# Fitting a minibinder to a DUF3572 domain

How do you hold on to a surface built largely from small, oily side chains, with charges scattered around its rim? Nonpolar groups need close-fitting partners, while charged ones need water or a compensating partner. That is the problem posed by this mostly helical site on a DUF3572 domain-containing protein from Rhodospirillales.

Our target: MKAEQAETIGLMALAYLAGREDLLQRFLGETGMSAGDLRAAAGDPAALGGILDFLLGDDSRVLDFAAGAGLRPEDPLRARHSLPGHHPGDRGAL

Our starting design: MKKKKRKKLKFRLRLKTIKEILEVILELIEELGLINKKPEYKAIVNSYKEFIKEIFESEDEDEEEAKKRISIYAEAIAKLLANIVFKKN

In silico complex, binder last:
């Protein structure tokens, strides 16, 4: 997957989180990111990768994201592999 | 003191962050539309900015209704991104 396509899928994931306030709060709590960090994530491929990691941590969540965005089920994972900074953000903020 | 009013105020502060995120993404969509020879996206982006602004300026709107409207627009914004990048020739 080309980097531009992967970054776009990352932006779609950011939009998905913005529309799901409960998931957004969980993501911020798990990563320790501030609101300003999330705004900056739009221009940060590593941060976009982290958002995809969060979605990929739950099969029903990532499939819901893909379906709503018109993506194939495998596209979020393929995009994640094309983005830097692979982090399993699903470990929580312990 | 009314606990619902304080909860609504905290929700509005979280909405400000969501609004800013969606606006940044909409600005990127407008730019991507121009790069990908889809100038019609400028008008679409402007309409979406106005719809989002209305949600955040409506003090009468119930928290659940606001979340529902935001979710609808966020999903639409994600589809706009997909259409620009994956549906170009």
């Amino acid at each position: 997957m080309k980097a531009e396509q992967a970054e776009t899928i990352g932006l779609m994931a950011l939009a998905y989180l913005a529309g799901r306030e409960d998931l957004l709060q969980r993501f911020l709590g798990e990563t320790g990111m501030s609101a300003g960090d999330l705004r900056a994530a739009a221009g940060d491929p590593a941060a976009l990768g982290g958002i995809l990691d969060f979605l990929l941590g739950d099969d029903s969540r990532v499939l819901d994201f893909a379906a709503g965005a018109g993506l194939r089920p495998e596209d979020p994972l393929r995009a994640r592999h094309s983005l830097p900074g692979h982090h399993p953000g699903d470990r929580g903020a312990l | 003191m009314k606990k619902k009013k304080r909860k609504k105020l905290k929700f509005r502060l979280r909405l400000k962050t969501i609004k800013e995120i969606l606006e940044v993404i909409l600005e990127l969509i407008e730019e991507l539309g121009l790069i990908n020879k889809k100038p019609e996206y400028k008008a679409i982006v402007n309409s979406y900015k106005e719809f989002i602004k209305e949600i955040f300026e409506s003090e009468d709107e119930d928290e659940e209704e606001a979340k529902k409207r935001i979710s609808i627009y966020a999903e639409a914004i994600a589809k706009l991104l997909a259409n620009i990048v994956f549906k170009k020739n």

Every structure and binding outcome here comes from computation, and none is a measurement. The binder meets the target through its helices 1 and 3. Each candidate changes the binder and is compared with the working design, the best so far.

## The two contact helices

We begin with T17V+I18R+K67Y+F86T. T17 touches target A35, and I18 lies against target A18, E21 and L24. K67 forms a salt bridge with that glutamate, while F86 covers target Q5, I9 and L71. The candidate is predicted to bind more weakly. V17 keeps its contact, and R18 gains backbone hydrogen bonds and a salt bridge to target E21, but Y67 and T86 disengage. Those losses may outweigh the gains.

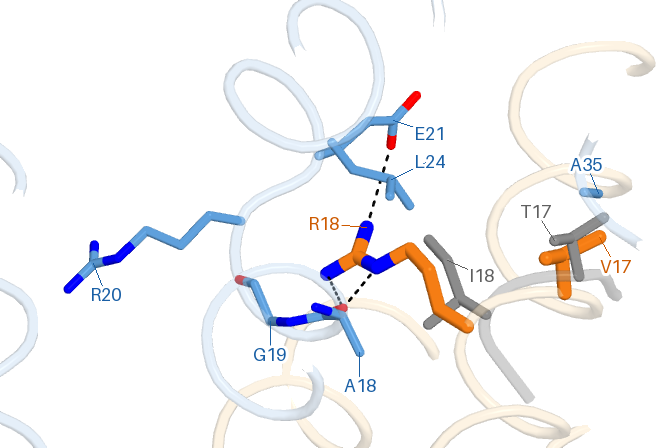
I18R and T17V near target A18, G19, E21, L24 and A35, with old side chains gray, new ones orange and target residues blue. Throughout, dashed lines are the polar contacts of just the one model drawn; the text counts only contacts that most of the models share.

Next comes L81H, replacing a helix 3 leucine that nestles among target T8, L11 and M12. The modelled interface deteriorates sharply. No reliable placement emerges, probably because a flat, polar ring suits this largely nonpolar spot poorly.

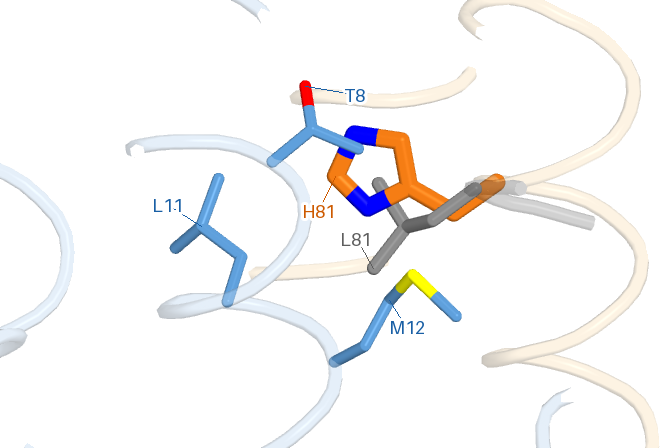
L81H beside target T8, L11 and M12.

Now take I21P+K67Y+I77V+K79N. I21 contacts target L14 and L38, K67 pairs with target E21, and I77 and K79 graze target A15 and G68, respectively. This ranks far lower, with no trustworthy arrangement of the complex. Proline could disrupt helix 1, although the other changes may share the blame.

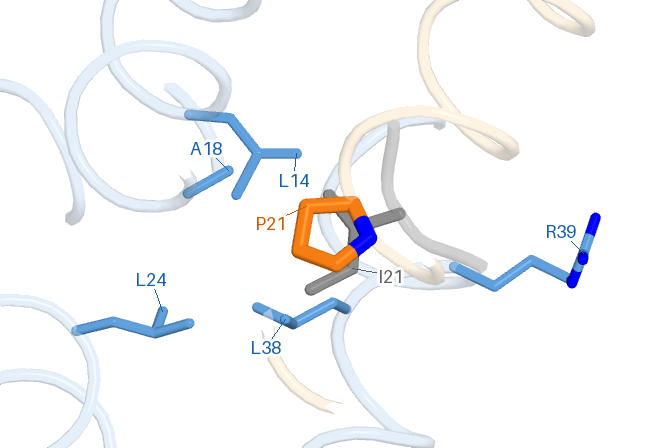
I21P near target L14, A18, L24, L38 and R39.

In L28A+L32I+I70A+L81E, the original L28 rests on target L11 and A42, L32 has no lasting contact, I70 skims target A18 and G19, and L81 occupies its nonpolar spot. We get a much poorer predicted binder, whose position is uncertain. Burying a charge at 81 is a plausible cause, though not an isolated one.

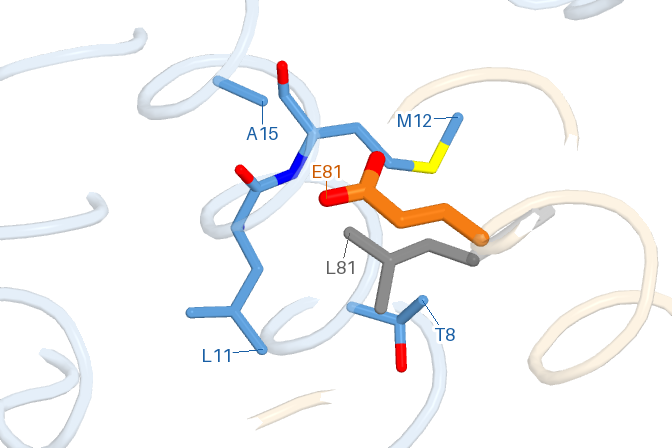
L81E, overlaid on the earlier design's pose, with target T8, L11, M12 and A15.

## Around target M12 and the rim

A82H enlarges a helix 3 alanine that touches target M12. The modelled interface improves. Histidine keeps the methionine contact and hydrogen-bonds to the backbone of target G70, so the extra reach likely helps. A82H enters the working design.

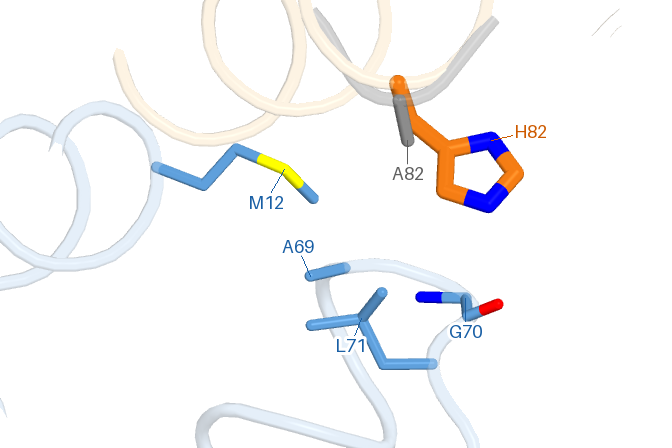
A82H with target M12, A69, G70 and L71.

Consider N36V+A78R. N36 hydrogen-bonds to target E4, and A78 sits against target M12. Together the changes are predicted to weaken binding. Arginine extends to target A15 and Y16, but valine cannot make the hydrogen bond, and V85 and F86 lose some packing. The added contacts apparently do not compensate.

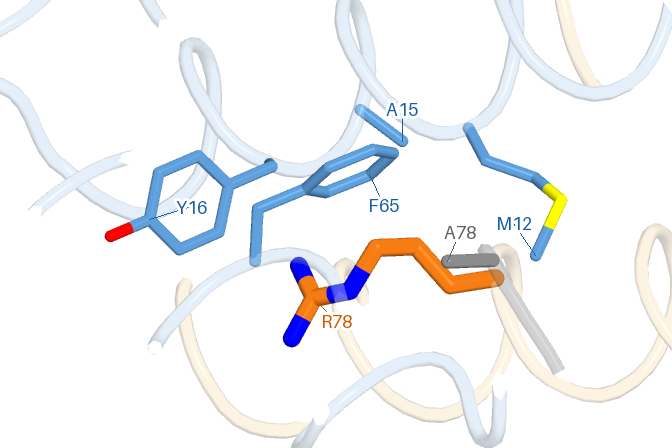
A78R with target M12, A15, Y16 and F65.

We turn to E20Y+E75Q+K79I+V85L. E20 forms a salt bridge with target R39, E75 and K79 brush target G68, and V85 meets target E4, Q5 and T8. The candidate ranks far lower and cannot be placed reliably. A lost charge pair or crowding at 85 could be responsible.

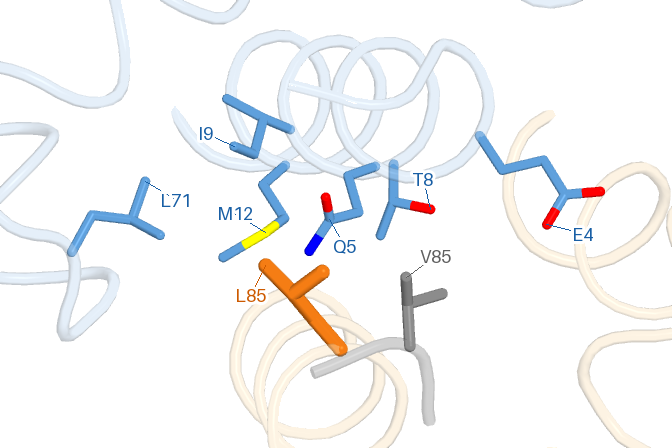
V85L among target E4, Q5, T8, I9, M12 and L71.

K67L alters only the helix 3 lysine paired with target E21. It is predicted to bind much more weakly. Leucine hardly reaches the glutamate, and a new hydrogen bond from binder S71 to the target G19 backbone brings no rescue. The positive charge seems important, which fits the earlier tyrosine candidates too.

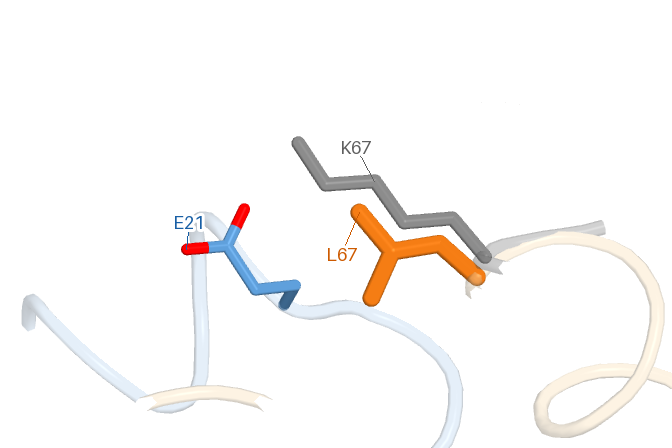
K67L opposite target E21.

## Target L11 and its surroundings

Next is L28M+S71N+A74L+L81Y. Both leucines touch target L11, S71 just reaches target G19, and A74 skims target A15 and G19. The result is a far poorer predicted binder, without a dependable binding geometry. Extra bulk at 74 or 81 may prevent the surfaces from meeting.

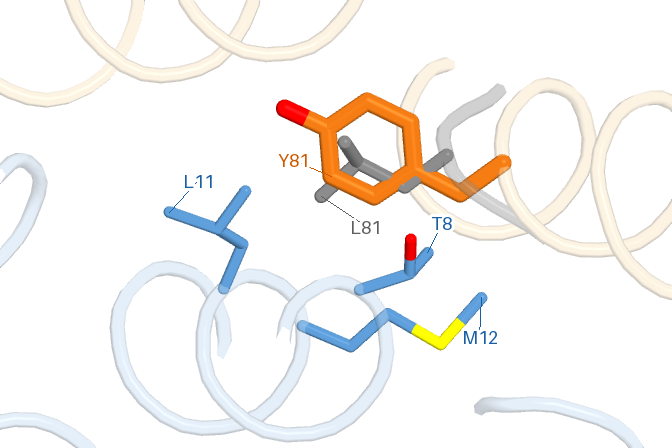
L81Y beside target T8, L11 and M12.

L28A+I35K changes two helix 1 residues: L28, against target L11 and A42, and I35, which has no steady partner. The pair is predicted to strengthen binding. A28 retains only the L11 contact, while K35 forms a salt bridge with target E4 and binder L32 settles against that glutamate. The charge pair is an attractive explanation, but neither change is tested alone. We keep both.

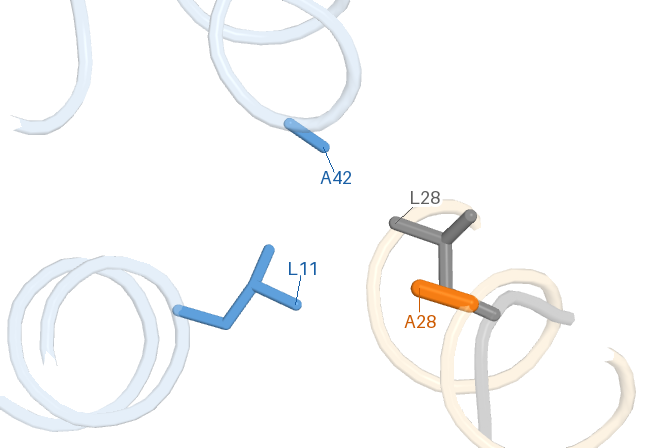
L28A facing target L11 and A42.

Now R14Y+A28W. R14, on helix 1, lies against target E21 and Q25 and forms a salt bridge with the former; A28 touches target L11. This candidate ranks lower. Tryptophan reaches target A42 and G43, while tyrosine keeps only packing on E21. Losing the salt bridge may cost more than the larger ring returns.

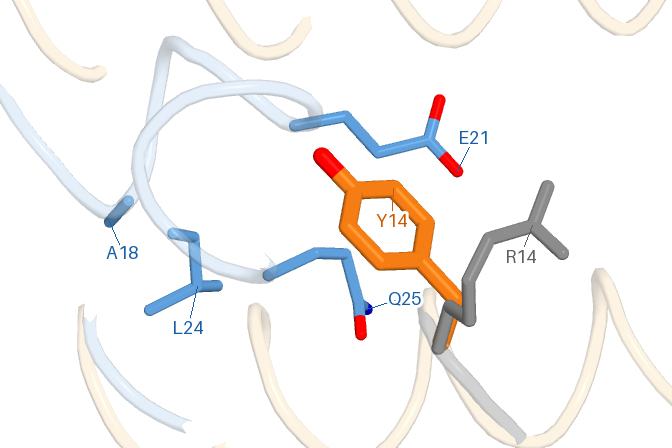
R14Y near target A18, E21, L24 and Q25.

I18W+I25E+N36G+L81V involves I18, against target A18, E21 and L24; I25, against target L14 and A15; N36, bonded to target E4; and L81, beside target M12. The modelled interface deteriorates badly, leaving the binder's position unresolved. A charge facing nonpolar residues at 25 is one of several possible causes.

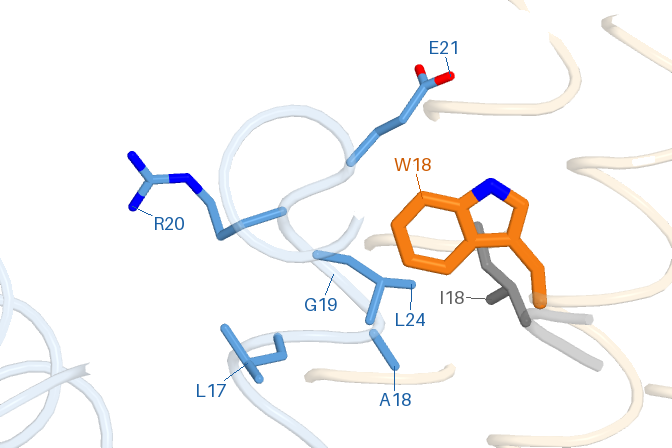
I18W near target A18, G19, E21 and L24.

L81I swaps the leucine on target T8, L11 and M12 for its isomer. Predicted binding is much weaker. Isoleucine touches the same residues, yet binder L32 loses target E4, and V85 loses target E4 and Q5. Branching next to the backbone may disturb the fit, suggesting that shape matters here as well as oiliness.

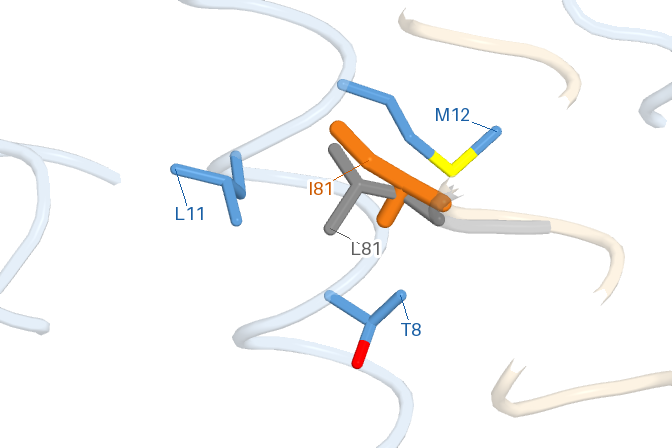
L81I against target T8, L11 and M12.

## From target A15 to the G70 loop

E20W+V24Y+A74Y+I77W introduces aromatic rings on both helices. E20 now only grazes target R39, V24 contacts target R39 and A42, and A74 and I77 lightly touch target A15. The candidate ranks far lower. Y74 and W77 press on A15, Y24 keeps R39, and W20 finds no partner. The binder shifts, separating L81 from target L11 and N36 from target E4, perhaps because the rings need too much room.

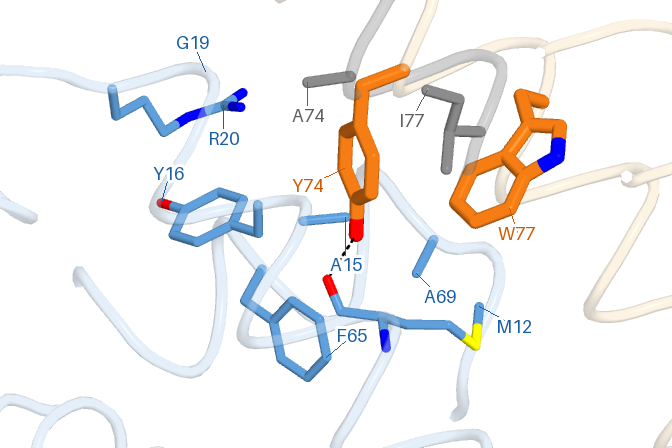
A74Y and I77W near target M12, A15, Y16, G19 and F65.

K79R replaces a helix 3 lysine at the fringe of target G68. Predicted binding is essentially unchanged. Arginine hydrogen-bonds to the backbone of target A67 and G68 and touches A69, but such bonds may merely replace those to water. The working design keeps lysine.

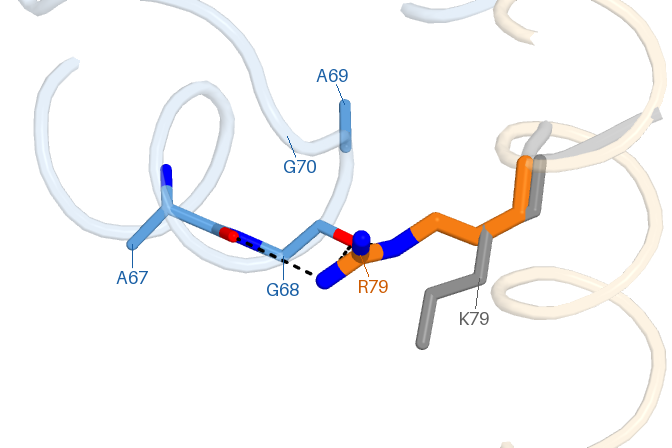
K79R beside target A67, G68, A69 and G70.

Then comes K2S+G33I+K79R+H82Y. K2 and G33 have no steady target contact, K79 skims target G68, and H82 touches target M12 and bonds to the G70 backbone. This is a better predicted binder. Tyrosine gives up that bond but spans target M12 and L71, R79 repeats its backbone bonds, and S2 and I33 remain unengaged. Since K79R alone is neutral, the tyrosine's packing or a steadier helix without glycine may be responsible. The whole set goes forward.

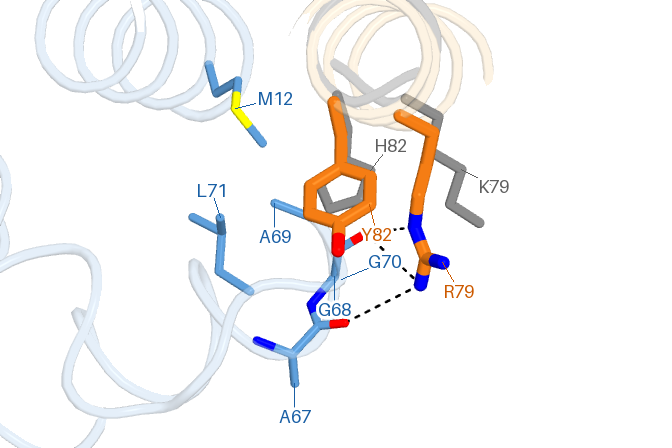
H82Y and K79R with target M12 and the stretch from A67 to L71.

## Helix 1 away from the target

K19V replaces a lysine with no persistent target contact. The candidate is predicted to bind more tightly. Valine has no partner on the target either, so the contacts do not explain the gain. We carry it forward.

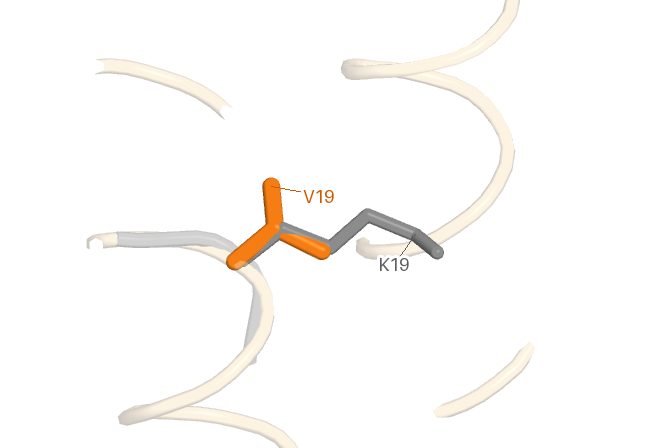
K19V, with no target residue close enough to draw.

K10P changes another lysine without a steady partner. It ranks about the same. Proline makes no contact, and binder R14 loses its packing on target Q25; this early part of the helix may tolerate some distortion. We retain lysine.

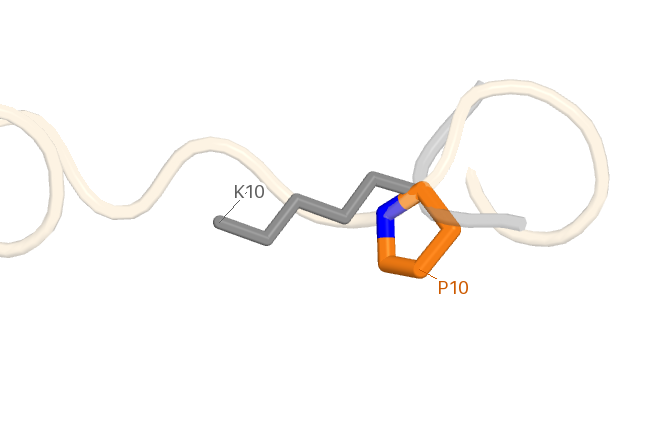
K10P, with no target residue near enough to show.

## What this target wants

The best design carries K2S+K19V+L28A+G33I+I35K+K79R+A82Y. It is predicted to bind far more tightly than the start, with a confidently modelled interface.

Its sequence: MSKKKRKKLKFRLRLKTIVEILEVILEAIEELILKNKKPEYKAIVNSYKEFIKEIFESEDEDEEEAKKRISIYAEAIARLLYNIVFKKN

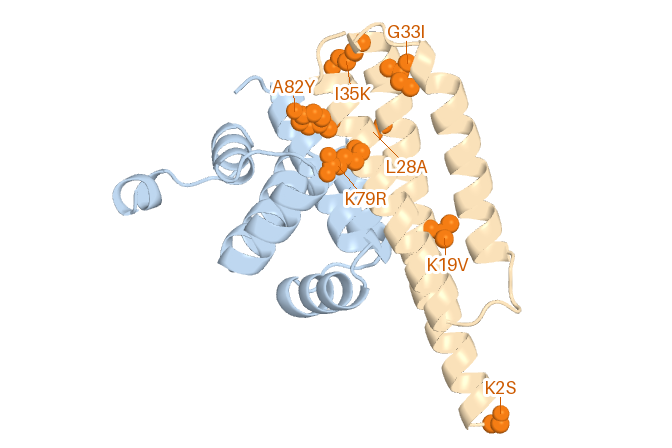
The final complex, with the target pale blue, the binder pale orange and side chains that differ from the start as orange spheres.

The predictions favor a closely fitted nonpolar center. Above all, they favor leucine at binder position 81, against target T8, L11 and M12. Binder I18, I21, L22 and I25 cover the patch around target L14, A15 and A18, while V85 and F86 lie over target Q5 and T8, though none of these is tested alone. At 82, a ring that reaches from target M12 toward the G70 loop is preferred to alanine.

Around the rim, the predictions favor complementary partners: binder K67 and, less certainly, R14 for target E21; K35 and N36 for target E4; and E20 for target R39. They argue against removing the charge at 67 or replacing L81, even with isoleucine. More tentatively, they discourage proline or charge in the nonpolar center, and large rings crowded against target A15.